Redesigning an antibody Fv against ribosomal protein eL13

The target is large ribosomal subunit protein eL13 from a Candidatus Bathyarchaeota archaeon.

Target sequence: MSIKAVVYRGRRKRFGKGFSVGELKAAGLSVREALALKIPVDVRRRTSHEENIRVLREYIAIVSRKEGLKEPAPSIGSGGSD

Starting Fv, numbered sequentially along each chain: VH: EVQLVESGGGLVKPGGSLKLSCTASGFTSSFLFMSWVRQTPEKRLEWVAFIVTVNGNKYYPDTVKGRFTISRDNAENTLYLQMSSLKSEDTAIYYCARRGKNYLDYWGLGTTLTVSS VL: DIQMTQSPSSLSASLGGRVTITCKASQDILGELAWYQHKPGKGPRLLIHYADTLQPGIPSRFSGSGSGRDYSFSISNLEPEDVATYYCLQAFSEYSFGAGTKLELK

In silico complex, binder last:
Amino acid sequence: MSIKAVVYRGRRKRFGKGFSVGELKAAGLSVREALALKIPVDVRRRTSHEENIRVLREYIAIVSRKEGLKEPAPSIGSGGSD
Amino acid sequence: EVQLVESGGGLVKPGGSLKLSCTASGFTSSFLFMSWVRQTPEKRLEWVAFIVTVNGNKYYPDTVKGRFTISRDNAENTLYLQMSSLKSEDTAIYYCARRGKNYLDYWGLGTTLTVSS
Amino acid sequence: DIQMTQSPSSLSASLGGRVTITCKASQDILGELAWYQHKPGKGPRLLIHYADTLQPGIPSRFSGSGSGRDYSFSISNLEPEDVATYYCLQAFSEYSFGAGTKLELK
């Protein structure tokens, strides 16, 4: 499974080469970790888009559940994706 | 609370083999990566193995590639390091380490391997 | 391989004082740097991740900064429990540690 980062050309979205280091940091991943998970990384891009951070966080949650990793139950009312 | 406990260290002759174990207890947090890191007699820290839990991919530096194998059991309670063709340069304290939230943020107390004639 | 040059190799400082340790990477590591504390008989303890972000539960007298190839770590208001060896780690490409800095109190 591959996930893709979006970038902007003016007001239009496109898929870019990969997630920026700032986006990885916001999602709690190092570059080494991202590459080990086969997440594409663009070390030259300096932008940070909230959409990309959300995609990374969702992907991490999915791969963690797929491996059966145990997590503490969330206490209440998870935030929406809106 | 999370506890990591290494075992299986000892004295081995050059060319020999040894298997280290690391047992985890108290995990309530997920982790995506597990690693072995060693401290040499010169007090240098060196990464020697890395495993990705979700896909089982394994990574090694050139200094140990082909001689060391990282693995884990299906229950994820125990991490292993199988070492073969041991050299005097492999003498070190071996730590297991795991990525919980950031980098390698959980570490054991270490187990000592001595490789000597 | 990314080499990490850590300075100084040892430090001696007074209680309540301030010390600074540096690490220089052989190439740009884009802030992918951590600082660890290591005491005999224990495993390393992560203090700072992503160059400047304090781990939960670590006192704010520990701090980090830097970018590119050049990184710094500081301890203010030194306390007796700060006697330890400190290491930097880059996590950009594989893992590489600095050679360590042994901190002692006068």

All structures and outcomes here are computed predictions, not measurements.

The first candidate carries light-chain E94G in CDR-L3, where Glu94 only grazes target Arg32. It ranks about level with the start, which remains the current lead. The pose shifts and Gly94 is just as marginal, suggesting that the acidic side chain contributes little.

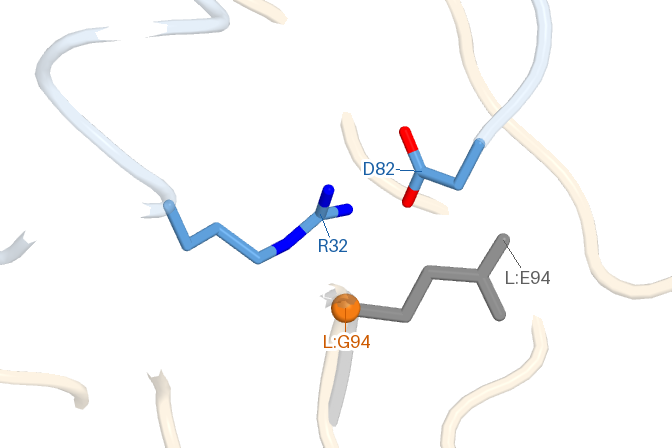
Light-chain E94G near target Arg32 and Asp82, with the old binder laid onto the new pose (old side chain gray, new one orange, target residues blue). Dashes in these pictures mark polar contacts in a single prediction; some don't hold up in repeat predictions, and the text doesn't count them.

Light-chain L30Y replaces a CDR-L1 leucine that rests against target Val21 and Val43. The modelled interface improves, and this becomes the current lead. Tyr30 keeps both valines, while heavy-chain Tyr103 gains contact with target Ser30 and light-chain Phe92 forms a backbone hydrogen bond with target Arg32. The larger ring may seat the Fv better on this nonpolar patch.

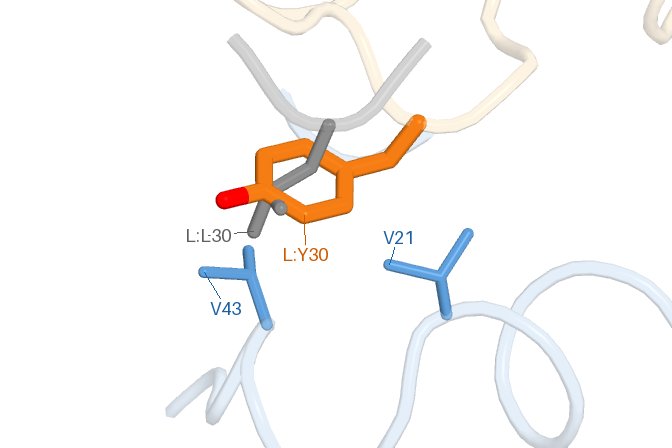
Light-chain L30Y beside target Val21 and Val43.

Light-chain Y30T exchanges that tyrosine, lying on both target valines, for threonine. The candidate ranks lower, so tyrosine stays. In a shifted pose, Thr30 only brushes Val21 and leaves Val43, probably because it is too short to cover the patch.

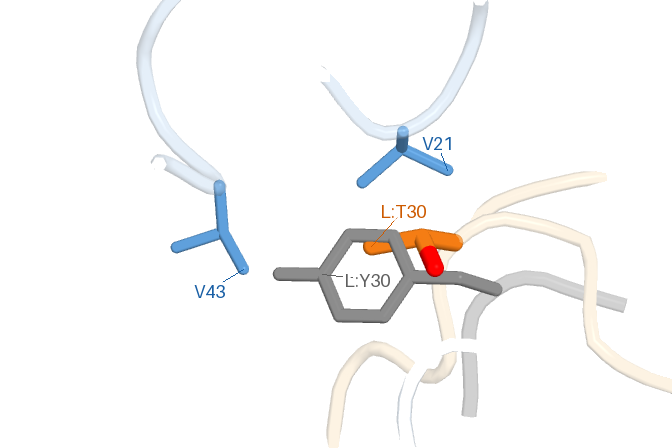
Light-chain Y30T beside target Val21 and Val43.

Heavy-chain R99K alters CDR-H3, where Arg99 forms a salt bridge with target Glu33 and a hydrogen bond to the backbone of target Gly28. It ranks higher and is carried forward. Lys99 makes the same interactions, and light-chain Ala91 loses its backbone bond to target Arg32, so the contacts do not explain the gain.

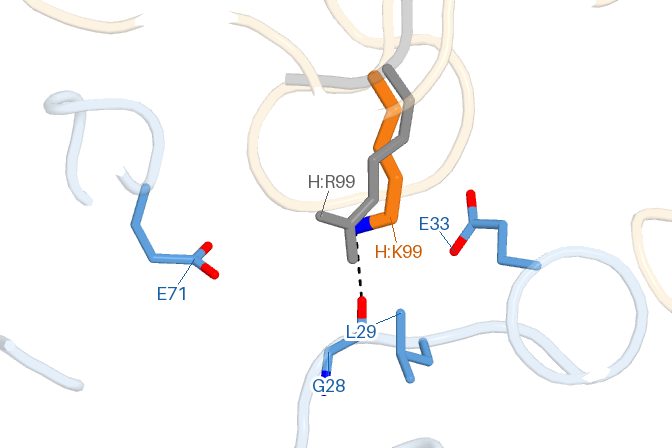
Heavy-chain R99K with target Gly28, Leu29 and Glu33.

The next candidate combines heavy-chain F50Y with light-chain E32W and P56V. Phe50 in CDR-H2 lies against target Arg32 and Ala36; Glu32 in CDR-L1 touches target Ser30 and hydrogen-bonds to the Val31 backbone; Pro56 in CDR-L2 has no steady contact. The modelled interface deteriorates sharply, and none is kept. The Fv can no longer be placed reliably. A bulky tryptophan might crowd the target backbone, but the replacements cannot be judged separately.

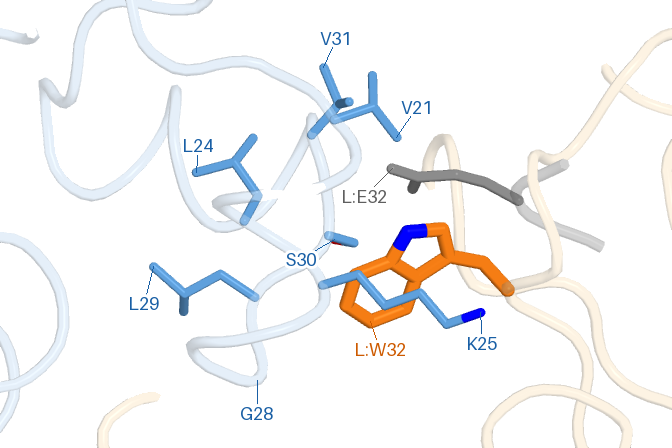
Light-chain E32W near target Val21, Lys25, Ser30 and Val31.

Light-chain Y50S changes a CDR-L2 tyrosine that leans on target Lys25 and hydrogen-bonds to the Leu29 backbone. It ranks below the current lead. Ser50 still meets Lys25 but loses the bond, presumably because its hydroxyl cannot reach as far. Other contacts come and go, including a new hydrogen bond from light-chain Thr53 to Lys25, without making up the difference.

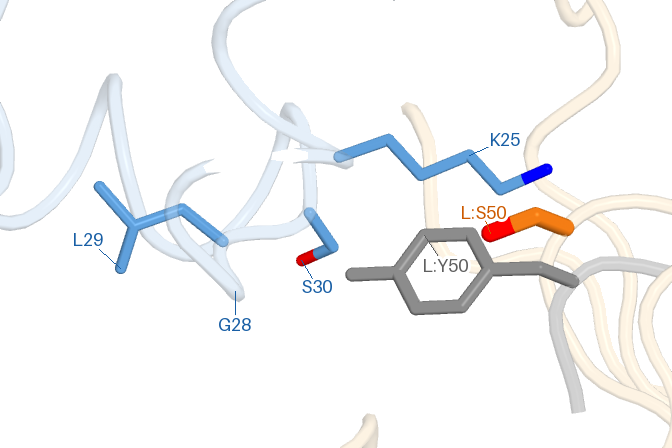
Light-chain Y50S with target Lys25, Leu29 and Ser30.

Heavy-chain V52N, N57Y and Y103W come together. In CDR-H2, Val52 skims target Ala36 and Leu37, and Asn57 skims target Lys38; Tyr103 in CDR-H3 contacts target Ser30. The modelled interface deteriorates, and the set is dropped. Asn52 adds a hydrogen bond to the Ala36 backbone, the new aromatics keep the old contacts, and further contacts appear elsewhere, leaving the decline unexplained.

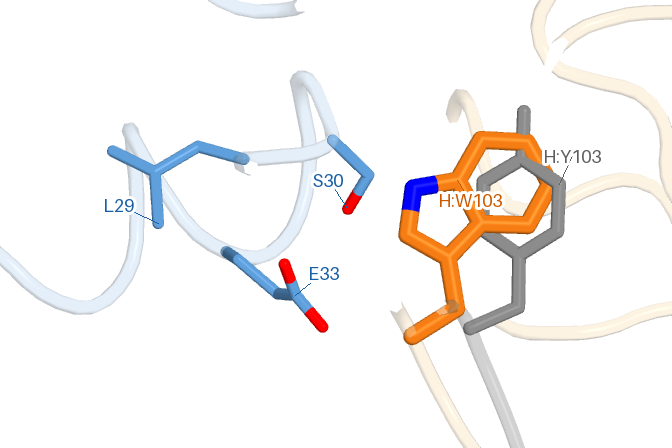
Heavy-chain Y103W near target Leu29, Ser30 and Glu33.

Heavy-chain F33L replaces a CDR-H1 ring that sits on Glu33 and Leu37 of a target helix. This candidate ranks far lower, and phenylalanine stays. The leucine keeps Glu33 but loses Leu37. Since both side chains are hydrophobic, the ring's reach and flat shape are probably what matter.

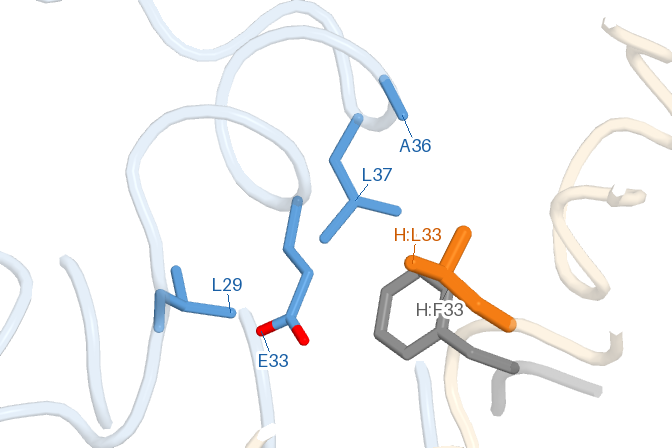
Heavy-chain F33L with target Leu29, Glu33, Ala36 and Leu37.

Another candidate joins heavy-chain V54A, K99R and K101D. Val54 in CDR-H2 contacts target Val63 and Glu67; in CDR-H3, Lys99 engages target Gly28 and Glu33, while Lys101 hardly meets target Gly28 and Gly80. It ranks lower, leaving the current lead in place. The pose shifts, Ala54 keeps only Val63, Arg99 preserves lysine's interactions, and Asp101 remains peripheral. Undoing the favorable R99K plausibly contributes, though nothing is isolated here.

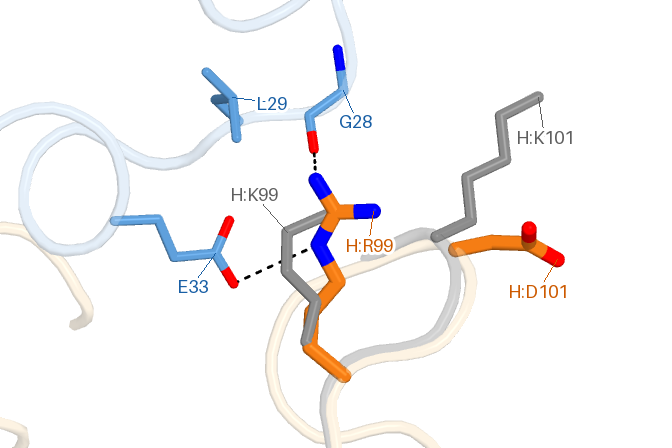
Heavy-chain K99R and K101D near target Gly28, Leu29 and Glu33, with the old binder laid onto the new pose.

Heavy-chain F31L and K99M are tried with light-chain T53S. Phe31 in CDR-H1 brushes target Leu69, Lys99 bonds to target Gly28 and Glu33, and Thr53 in CDR-L2 grazes target Lys25. The modelled interface deteriorates greatly, and all are discarded. In a shifted pose, Leu31 settles against Leu69 and Ser53 stays marginal. Met99 touches Glu33 but makes neither the salt bridge nor the hydrogen bond, so the lost charge is a likely, though unproven, cause.

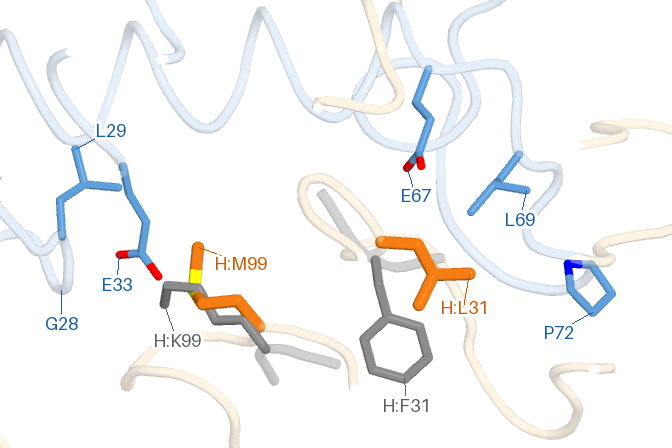
Heavy-chain K99M and F31L with target Gly28, Glu33 and Leu69.

Heavy-chain S30T and F33K accompany light-chain S93D. In CDR-H1, Ser30 contacts target Leu69 and Phe33 covers target Glu33 and Leu37; Ser93 in CDR-L3 just reaches target Arg32. The combination ranks far lower and is set aside. No dependable pose emerges. Losing the Phe33 ring would fit the F33L result, but the other replacements may share responsibility.

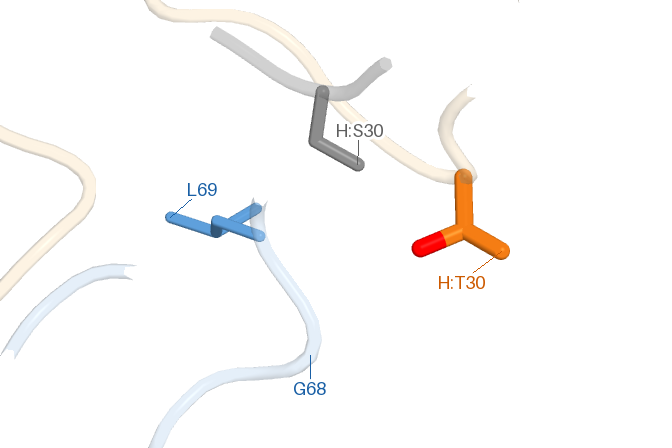
Heavy-chain S30T near target Gly68 and Leu69, with the variant laid onto the earlier design's pose.

Heavy-chain S30G removes the serine side chain beside target Leu69. The ranking is essentially unchanged, and serine is retained. Gly30 makes only faint contact with Leu69, which suggests that this interaction carries little weight.

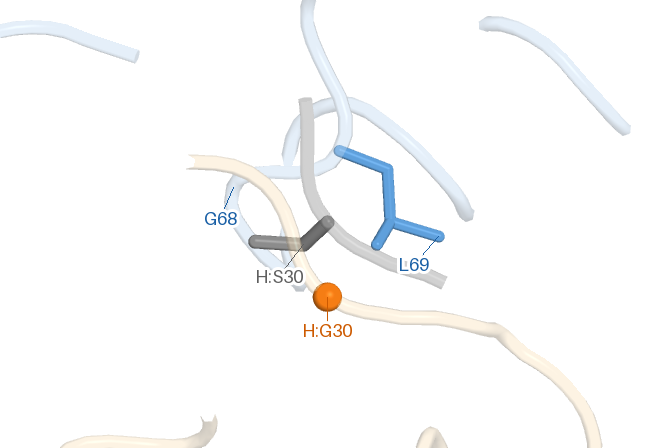
Heavy-chain S30G near target Gly68 and Leu69.

Heavy-chain V52P and V54A are combined with light-chain E32N. Val52 skims target Ala36 and Leu37, Val54 contacts target Val63 and Glu67, and Glu32 meets target Ser30 and Val31, bonding to the latter's backbone. The modelled interface improves, and all three enter the current lead. Pro52 rests on Ala36, the Ala54 backbone hydrogen-bonds to Glu67, and Asn32 keeps the Val31 bond. Elsewhere in the heavy chain, Phe33 reaches target Leu29, Tyr59 meets Ala36, and Asn74 hydrogen-bonds to Glu67, although Asn55 loses its bond to Ala36 and light-chain Tyr30 leaves target Val21. CDR-H2 may fit the target helices more closely, but no single replacement can be credited.

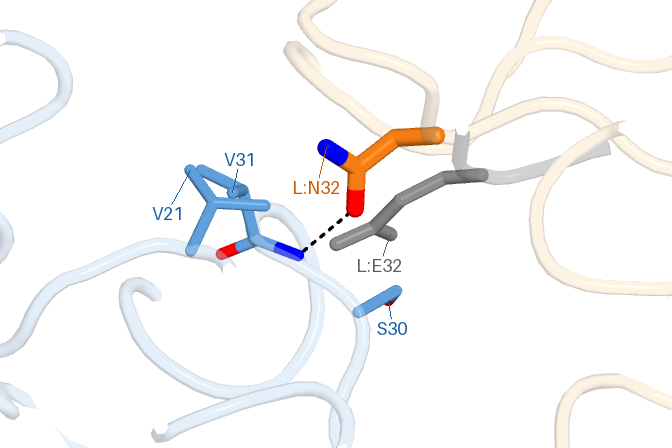
Light-chain E32N with target Val21, Ser30 and Val31.

Light-chain A91N enlarges a CDR-L3 residue whose backbone, in the current lead, again bonds to that of target Arg32. It ranks lower, so alanine stays. Asn91 keeps that bond, adds another to target Ser30 and presses against both residues, while light-chain Glu94 gains a salt bridge with Arg32. These gains do not explain the decline; burying a polar amide may cost more than it returns.

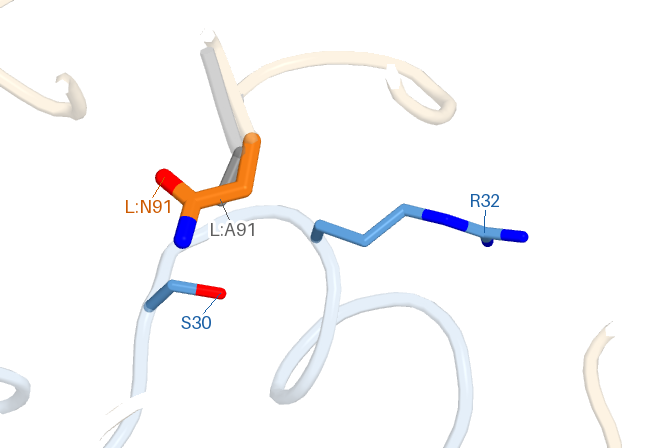
Light-chain A91N with target Ser30 and Arg32.

Heavy-chain K101L replaces the CDR-H3 lysine that grazes target Gly28. The modelled interface deteriorates, and lysine is kept. Leu101 is equally peripheral, and light-chain Glu94 again pairs with target Arg32, so direct contacts offer no explanation. A longer-range benefit of positive charge would fit both this result and the candidate containing K101D.

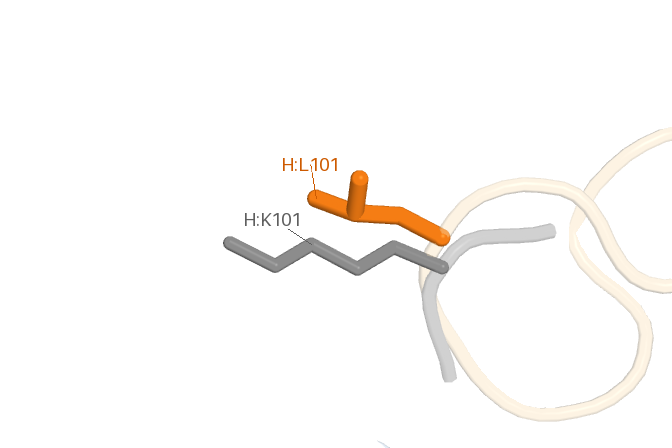
Heavy-chain K101L, with no target residue close enough to be drawn.

Light-chain T53K lengthens a CDR-L2 residue in slight contact with target Lys25. The candidate ranks lower and is not adopted. Lys53 now lies against Lys25, and repulsion between the like charges may outweigh the contacts gained elsewhere in the light chain.

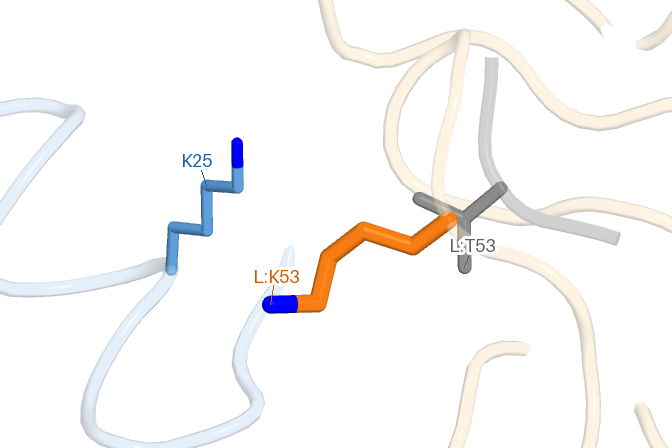
Light-chain T53K beside target Lys25.

Heavy-chain S30G returns on the current lead, where Ser30 still contacts target Leu69. The modelled interface holds steady, and the lead is unchanged. Gly30 only brushes target Leu69 and Lys70, again suggesting a dispensable side chain.

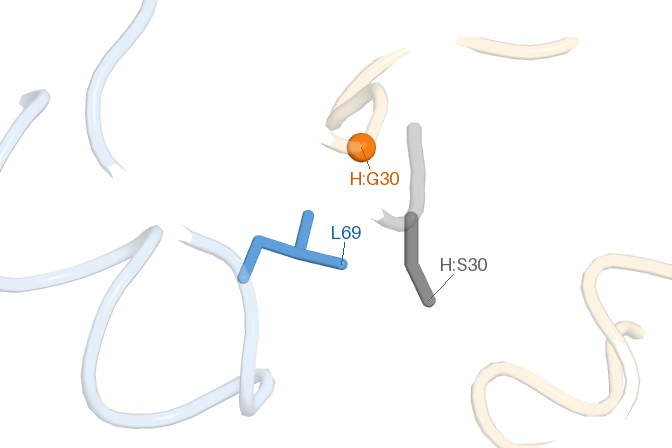
Heavy-chain S30G beside target Leu69.

Heavy-chain S30N puts an amide in place of the same serine against target Leu69. It ranks about equal, so serine remains. Asn30 scarcely reaches Leu69, consistent with a tolerant position at the edge of the interface.

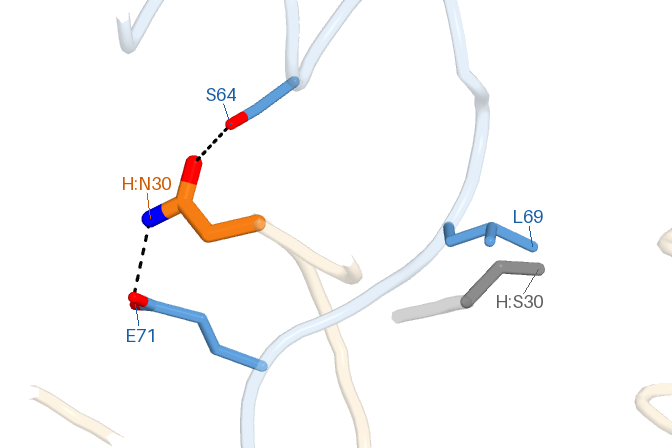
Heavy-chain S30N near target Ser64, Leu69 and Glu71, with the old binder laid onto the new pose.

The best design carries heavy-chain V52P, V54A and R99K with light-chain L30Y and E32N. It ranks far higher than the start, and its interface is predicted with confidence.

Final Fv: VH: EVQLVESGGGLVKPGGSLKLSCTASGFTSSFLFMSWVRQTPEKRLEWVAFIPTANGNKYYPDTVKGRFTISRDNAENTLYLQMSSLKSEDTAIYYCARKGKNYLDYWGLGTTLTVSS VL: DIQMTQSPSSLSASLGGRVTITCKASQDIYGNLAWYQHKPGKGPRLLIHYADTLQPGIPSRFSGSGSGRDYSFSISNLEPEDVATYYCLQAFSEYSFGAGTKLELK

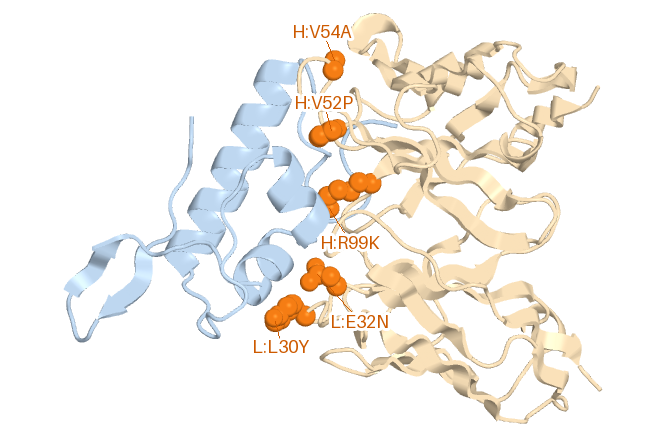
The final complex, with the target pale blue, the binder pale orange and side chains that differ from the start as orange spheres.

The predictions favor a binder centered on the target's Gly28 to Ser30 loop and the helix running from Val31 to Leu37. Heavy-chain position 33 favors a phenylalanine ring across target Leu29, Glu33 and Leu37. Heavy-chain position 99 favors a positive charge for target Glu33 and the Gly28 backbone, with lysine ahead of arginine. Tyrosine is preferred at light-chain position 30, against target Val43, and at light-chain position 50, where it reaches the target Leu29 backbone. Heavy-chain Pro52 and Ala54 with light-chain Asn32 are favored as a set. The model also places heavy-chain Phe50 and light-chain Phe92 and Tyr95 around target Val31 and Arg32, and heavy-chain framework residues Arg72 and Asn74 at target Glu67, though none is tested alone.

The predictions disfavor shrinking the aromatics at heavy-chain 33 or light-chain 30 and 50, removing the positive charge at heavy-chain 101 and probably 99, placing a lysine against target Lys25, and enlarging light-chain Ala91 to asparagine. Heavy-chain position 30 accepts glycine or asparagine, and light-chain position 94 accepts glycine in the starting design. Added contacts alone are a poor guide, since several candidates gain them and still rank lower.